Nanobody substitutions against a DUF1499 domain-containing protein

The target is a DUF1499 domain-containing protein from Alphaproteobacteria, possibly just one domain of it: MDFKTFKLTRKPNQFLIAPEGHCQNATPHAAPKTYSVDAQKLEDTFADVALAEPRVTRKQADDGQREFVQRSALMRFPDTITFEAMDLGDGSSTFAIYSRSKVGHSDLGVNRKRIESWLKKLDAALT

The starting design is a 113-residue nanobody: QVQLQESGGGLVQAGGSLRLSCAASGNISSLGFMGWYRQAPGKEREFVAAIFGSGYINYADSVKGRFTISRDNAKNTVYLQMNSLKPEDTAVYYCASNGGDYWGQGTQVTVSS

Structure prediction before any mutation:
């Protein structure tokens, strides 16, 4: 996906974290933190965290991105998670992440809670 | 560039135990994460347990309290101690690293009722 040009829908079934200026046609719901590792390490560690979650599969993604699908336990509804890490030029890195549902109008906060949970695990995996 | 080899699978009665090993070789200087996954016939592969370079450990809910993951850095080997085995644990068990870039060939675990 293209974080620079994509637009958020009006549905409350998505959550976006991105650096200021990274998304030109979408307003992020929150800002990312910075990590003391390079973008490759951050991206690889995020993939490890995502694949250690229940019902997660890896998708083919654009260069510099990792993409995953998590299906709900009962109905198998797919949510898509796209992660993009970027170097800050000093050996540190930051990220953009977008989590969204393919079906339904409301996700009852699932996409936000997923991102918060997975980022907490990412922090633990990097300490 | 990295080779992963599982061992320790076999046939065991329900309630029994097995210990799986995953030995890493090749260019392993970049390895930090080692994970166990399993796939039963006709089902999707599922996460079982993982250990991260930091020492952080994560378990699938279905195996918590029964399975224990550990690492021997001197041998570049990760272990999965599987206790209180159930027929539902029957699967091919795989180890993986680096966000799923490297996978072993798998070891069969069969739990008879």
């Amino acid at each position: 996906m293209d974080f620079k040009t994509f637009k958020l829908t009006r549905k409350p079934n998505q959550f976006l974290i991105a650096p200021e200026g990274h998304c030109q046609n979408a307003t992020p719901h929150a800002a990312p933190k910075t990590y003391s590792v390079d973008a490759q390490k951050l991206e690889d560690t995020f993939a490890d965290v995502a694949l250690a979650e229940p019902r997660v599969t890896r998708k083919q993604a654009d260069d510099g991105q990792r993409e995953f699908v998590q299906r709900s336990a009962l109905m198998r509804f797919p949510d898509t998670i796209t992660f993009e890490a970027m170097d800050l030029g000093d050996g540190s890195s930051t990220f953009a992440i977008y989590s969204r549902s393919k079906v339904g109008h409301s996700d009852l906060g699932v996409n936000r809670k997923r991102i918060e949970s997975w980022l907490k695990k990412l922090d633990a995996a990097l300490t | 560039q990295v080779q992963l080899q599982e061992s320790g699978g076999g046939l065991v009665q329900a309630g029994g135990s097995l210990r799986l090993s995953c030995a890493a070789s090749g260019n392993i200087s970049s390895l930090g994460f080692m994970g166990w996954y399993r796939q039963a016939p006709g089902k999707e592969r599922e996460f079982v347990a993982a250990i991260f370079g930091s020492g952080y450990i994560n378990y699938a809910d279905s195996v918590k309290g029964r399975f224990t993951i550990s690492r021997d850095n001197a041998k570049n080997t990760v272990y999965l101690q599987m206790n209180s085995l159930k027929p539902e644990d029957t699967a091919v068990y795989y180890c993986a690293s680096n966000g799923g870039d490297y996978w072993g060939q798998g070891t069969q675990v069969t739990v008879s009722s």

Every structure and effect here comes from comparing computer predictions, not from measurement. Residues are numbered sequentially along each chain, without an antibody numbering scheme.

The nanobody sits against helical parts of the target. Its F33, F47 and F52 rest on the target's D48, V49, A52 and A125, and its Y56 on A124. Binder Y37, S54 and N58 hydrogen-bond to the target backbone at L51, A124 and A52, respectively. In CDR3, the G99 backbone hydrogen-bonds to target D48 and R58. Salt bridges join binder D101 to target R58 and binder E44 to target R76. This design is the first running best, and substitutions are always in the binder.

Mutant 1. What happens with F33R and G99W together? Prediction: The mutant is expected to be a weaker binder. F33's packing on target D48 and G99's backbone bonds give way to an uncertain placement of the nanobody. Either substitution could be responsible, and neither is kept.

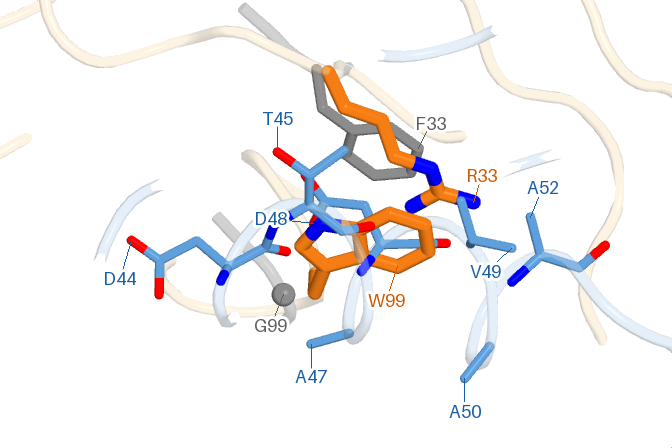
F33R and G99W overlaid on the earlier pose near target D48 and A52, with old side chains gray, new ones orange and target residues blue. Here and below, any dashes link polar atoms that lie close in one sampled model; some don't hold up in repeat predictions, and the text doesn't count them.

Mutant 2. What does G99E do alone? Prediction: Weaker binding is expected, and it is dropped. Glycine's backbone reaches target D48 and R58, whereas the mutant has no reliable pose. Any side chain may crowd this spot, and an acid could also repel D48.

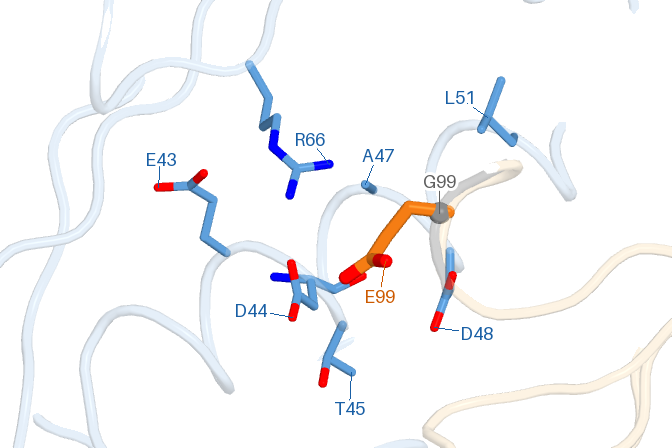
G99E overlaid on the earlier pose near target D44, D48 and R66.

Mutant 3. How does S54F fare in CDR2? Prediction: It is expected to make a weaker binder, so serine stays. Phenylalanine lacks the hydroxyl that can bond to the target's A124 backbone. With the mutant's placement uncertain, that loss is only a plausible cause.

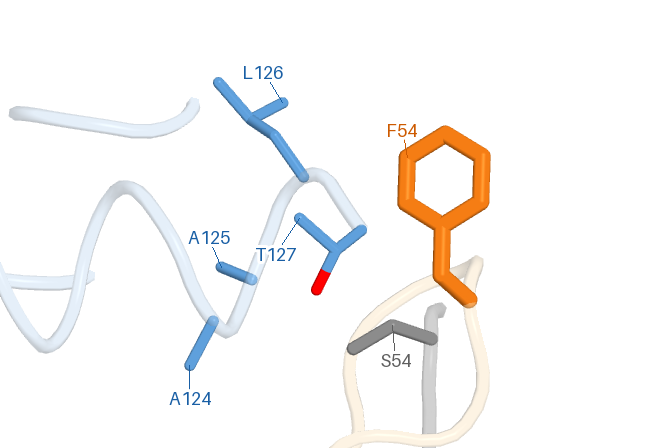
S54F beside target A124 through T127.

Mutant 4. What follows from G100D? Prediction: A weaker binder is expected, and glycine remains. G100 only grazes target L51 and R58. Aspartate could in principle pair with that arginine, but no dependable pose emerges, so the contacts leave the result unexplained.

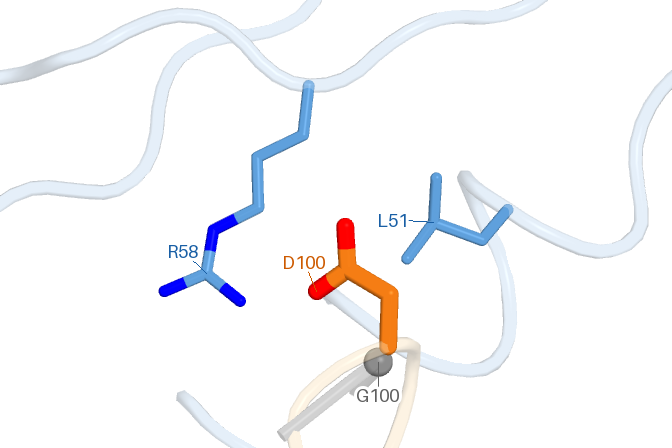
G100D overlaid on the earlier pose near target L51 and R58.

Mutant 5. What about G32N with N98G? Prediction: This mutant is expected to be a stronger binder and becomes the running best. G32 has no steady contact, while N32 brushes target K41, T45 and A125. Position 98 grazes target D48 both before and after. Added reach or a more flexible CDR3 might help, but the two effects cannot be separated.

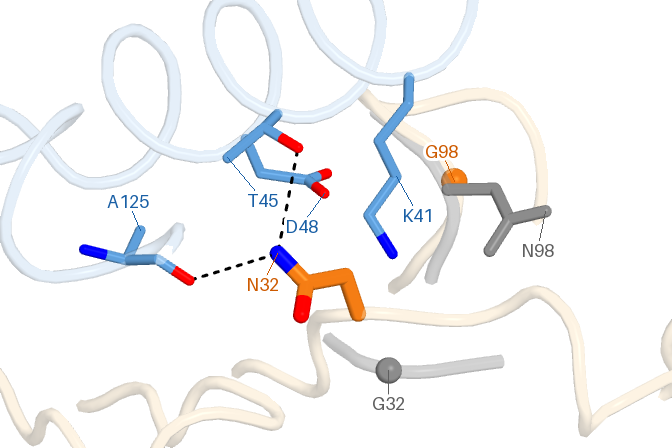
G32N and N98G with target K41, T45, D48 and A125.

Mutant 6. How do G98Y and G99N compare with the running best? Prediction: The pair is expected to bind far more weakly and is discarded. Both glycines lie by target D48, with G99 bonded to it, and the mutant has no convincing pose. The loop may lack room for one or both side chains.

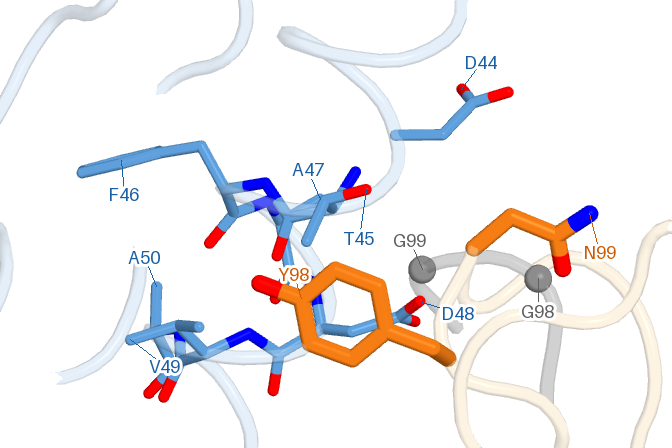
G98Y and G99N overlaid on the earlier pose near target D44, D48 and V49.

Mutant 7. What is the effect of F52V? Prediction: A much weaker binder is expected, so F52 stays. Its ring spans target D48, V49 and A125, and with valine the pose becomes uncertain. Valine is also hydrophobic, but probably too short to bridge these residues.

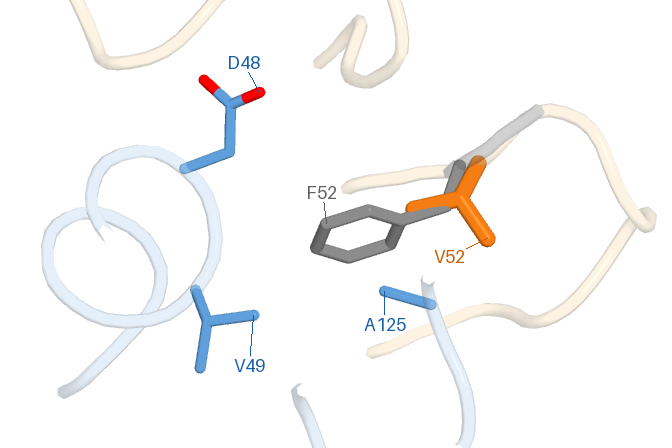
F52V overlaid on the earlier pose near target D48, V49 and A125.

Mutant 8. What comes of F33W? Prediction: This mutant is expected to be a far weaker binder and is set aside. Phenylalanine lies against target D48, but tryptophan yields no trustworthy placement. Aromatic character alone seems insufficient, perhaps because the larger ring fits poorly.

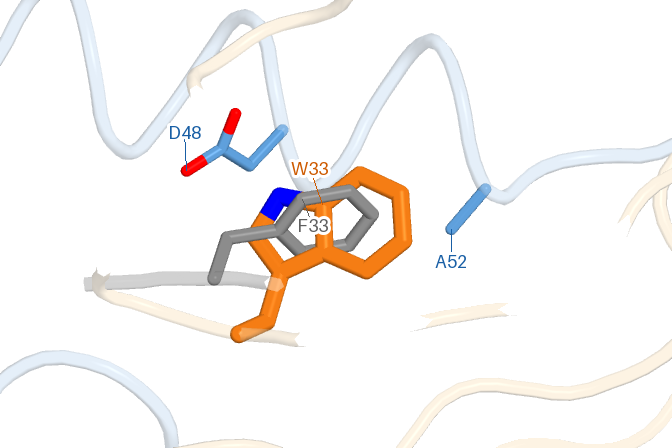
F33W with target D48 and A52.

Mutant 9. How does G99F perform? Prediction: Binding is expected to be much weaker, and glycine is retained. The backbone bonds to target D48 and R58 give way to an unsettled pose. Since both a neutral ring and an acid do poorly, space or backbone shape seems a likelier constraint than charge alone.

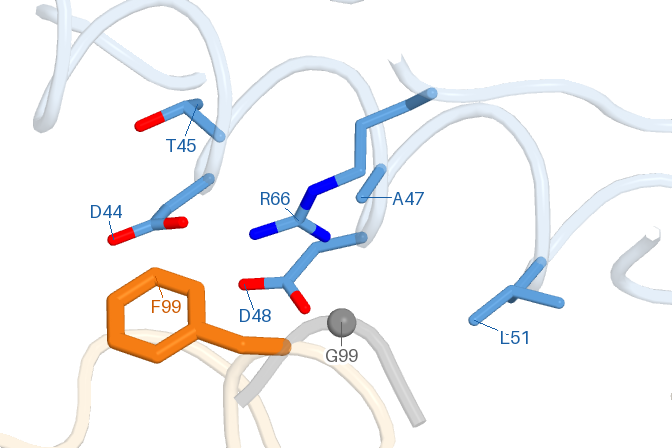
G99F among target D44, D48, L51 and R66.

Mutant 10. What if F33A is combined with G99D? Prediction: The result is expected to be a far weaker binder, and neither is kept. Both original residues contact target D48, and the mutant cannot be placed reliably. Removing the ring, adding an acid, or both could account for this.

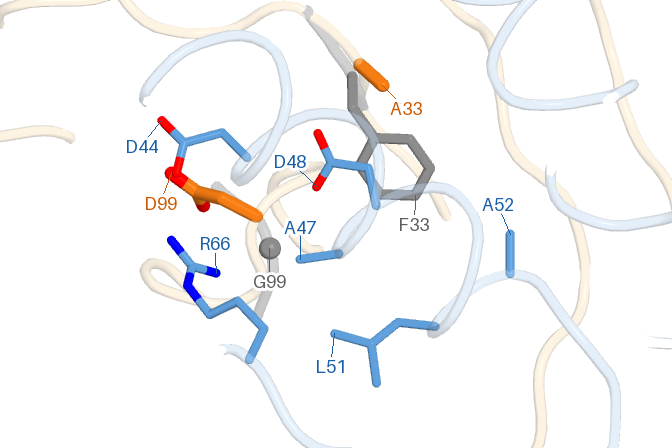
F33A and G99D overlaid on the earlier pose near target D48, L51 and A52.

Mutant 11. What does S54N do? Prediction: It is expected to give a much stronger binder, the new running best. Serine bonds to the target's A124 backbone and rests on A125. Asparagine keeps both contacts and adds backbone bonds to A125 and T127, so its amide appears well suited to the end of this helix. Elsewhere, binder G99 gains a backbone bond to target R66, while binder D101 comes near the like-charged target D44.

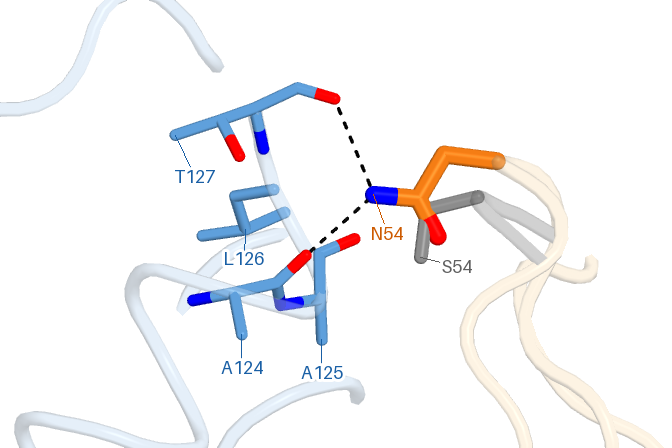
S54N beside target A124, A125, L126 and T127.

Mutant 12. How does F33A fare alone? Prediction: Far weaker binding is expected, so phenylalanine stays. Alanine still packs against target D48, but a methyl group offers much less surface than a ring. Taken with F33W, this suggests that the position needs a close match in size.

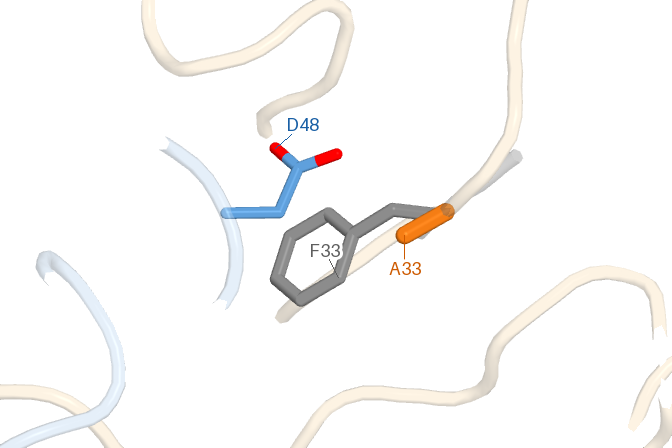
F33A next to target D48.

Mutant 13. What happens with F52D and G98K? Prediction: The mutant is expected to be a much weaker binder and is dropped. F52 covers target T45, D48, V49 and A125, and G98 skims D44, D48 and R66. No reliable pose remains. An acid in place of the ring looks unfavorable, though the lysine may contribute too.

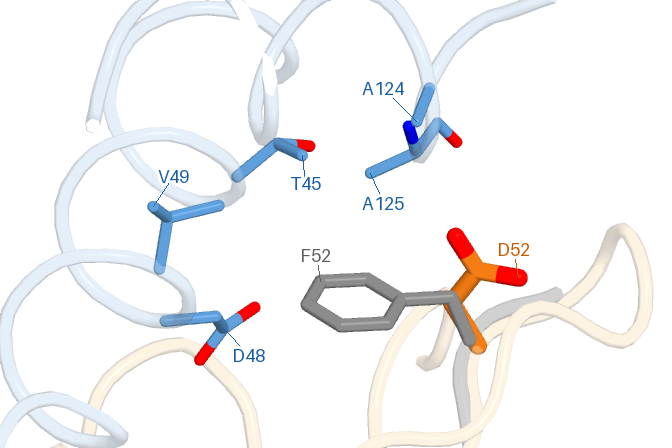
F52D overlaid on the earlier pose near target T45, D48, V49 and A125.

Mutant 14. What is the outcome of N58I? Prediction: A stronger binder is expected, and it becomes the running best. By now binder N58 only grazes target A52, so there is no steady hydrogen bond to give up. Isoleucine lightly touches both A52 and K121. Their nonpolar carbons may suit it, though such faint contacts explain little.

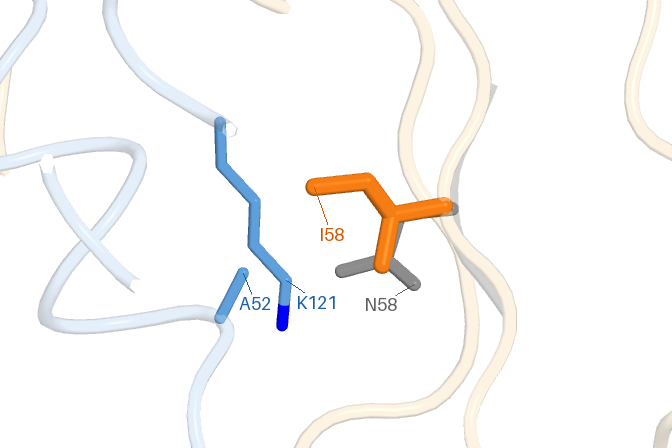
N58I with target A52 and K121.

Mutant 15. How do N32P and D101E fare together? Prediction: They are expected to make a weaker binder, and both are discarded. In the running best, N32 packs on target K41 and hydrogen-bonds to T45, whereas proline merely brushes K41. D101 sits near target D44 and forms a salt bridge with R58, while E101 has no steady contact. Either loss could matter.

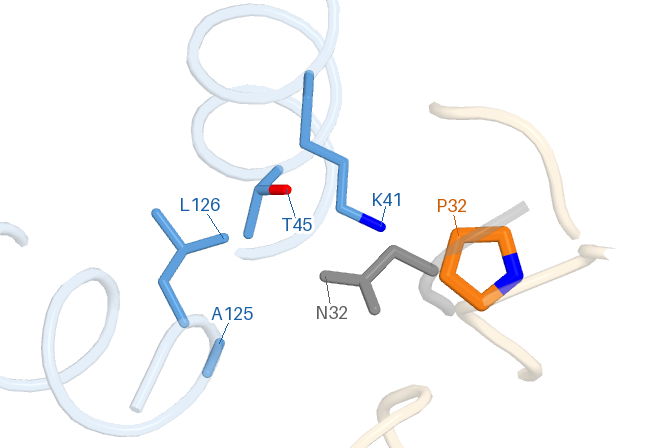
N32P with target K41, T45, A125 and L126.

Mutant 16. What does I58A do? Prediction: The mutant is expected to bind more weakly, so isoleucine stays. Alanine loses the light contacts with target A52 and K121, and binder Y56 stops packing on K121. Isoleucine's bulk may help position that neighboring ring.

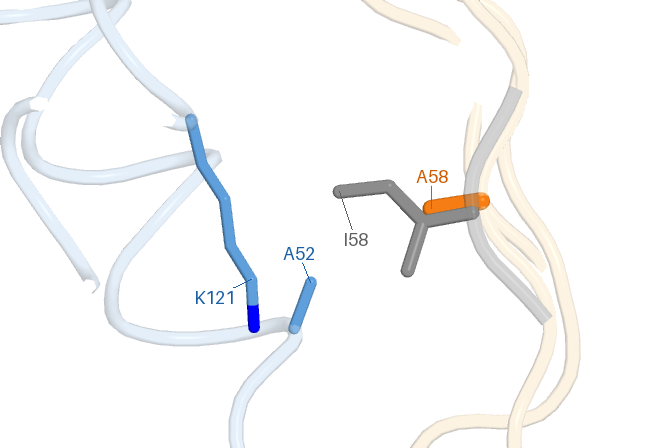
I58A with target A52 and K121.

Mutant 17. What about Y56M? Prediction: Binding is expected to be about the same, and the running best keeps tyrosine. Methionine preserves packing on target A124 and A125 but not K121, and binder F52 loses its contact with target D48. Covering the two alanines may be this position's main role.

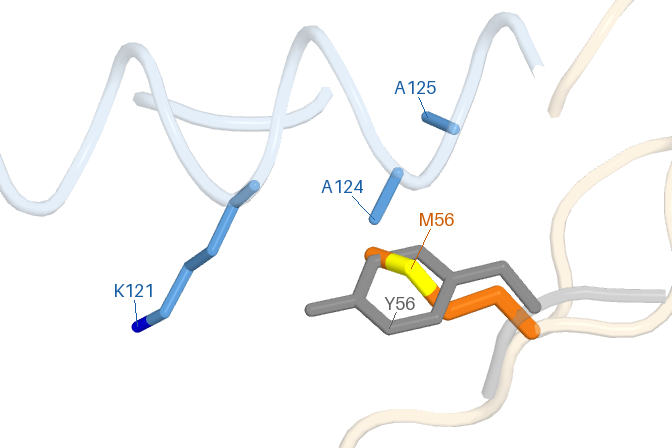
Y56M with target K121, A124 and A125.

Mutant 18. What follows from N32Q with F52I? Prediction: A far weaker binder is expected, and neither is kept. N32's contacts with target K41 and T45 and F52's broad packing give way to an uncertain pose. The result resembles F52V, but glutamine's extra length may also play a part.

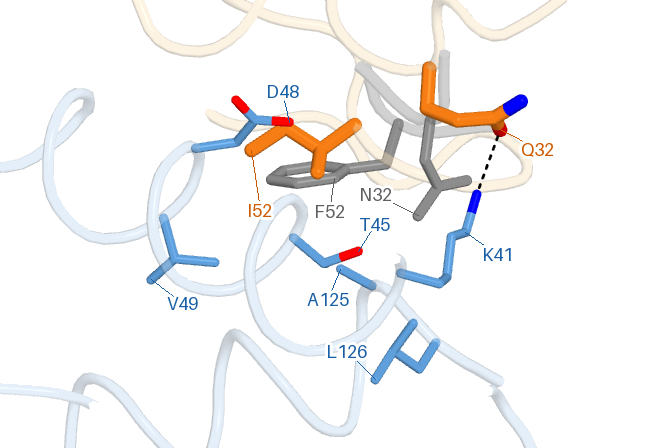
N32Q and F52I overlaid on the earlier pose near target K41, T45, D48, V49 and A125.

The overall best is mutant 14, carrying G32N, S54N, N58I and N98G. It has a confidently modelled interface and is expected to be a much stronger binder than the starting design.

Its sequence is: QVQLQESGGGLVQAGGSLRLSCAASGNISSLNFMGWYRQAPGKEREFVAAIFGNGYIIYADSVKGRFTISRDNAKNTVYLQMNSLKPEDTAVYYCASGGGDYWGQGTQVTVSS

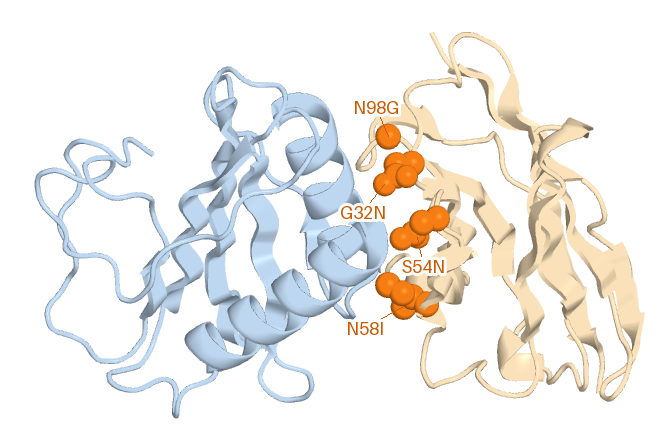
The final complex, with the target pale blue, the binder pale orange and side chains that differ from the start as orange spheres.

What does this target want from a binder? The predictions favor phenylalanine at binder position 33, against target D48, and at 52, across T45, D48, V49 and A125. They favor glycine at 99, with its backbone bonded to target D48 and R58, and asparagine at 54, bonded to the target's C-terminal backbone. Isoleucine is preferred at binder 58, and either tyrosine or methionine serves at 56.

Support for binder N32, G98 and D101 comes only from paired substitutions. Binder Y37, E44 and F47 keep their contacts with target L51, R76 and A52, respectively, but no mutant tests them. The predictions argue against adding a side chain at binder 99, aspartate at 100, shrinking or enlarging F33, shortening F52, phenylalanine at 54 and alanine at 58.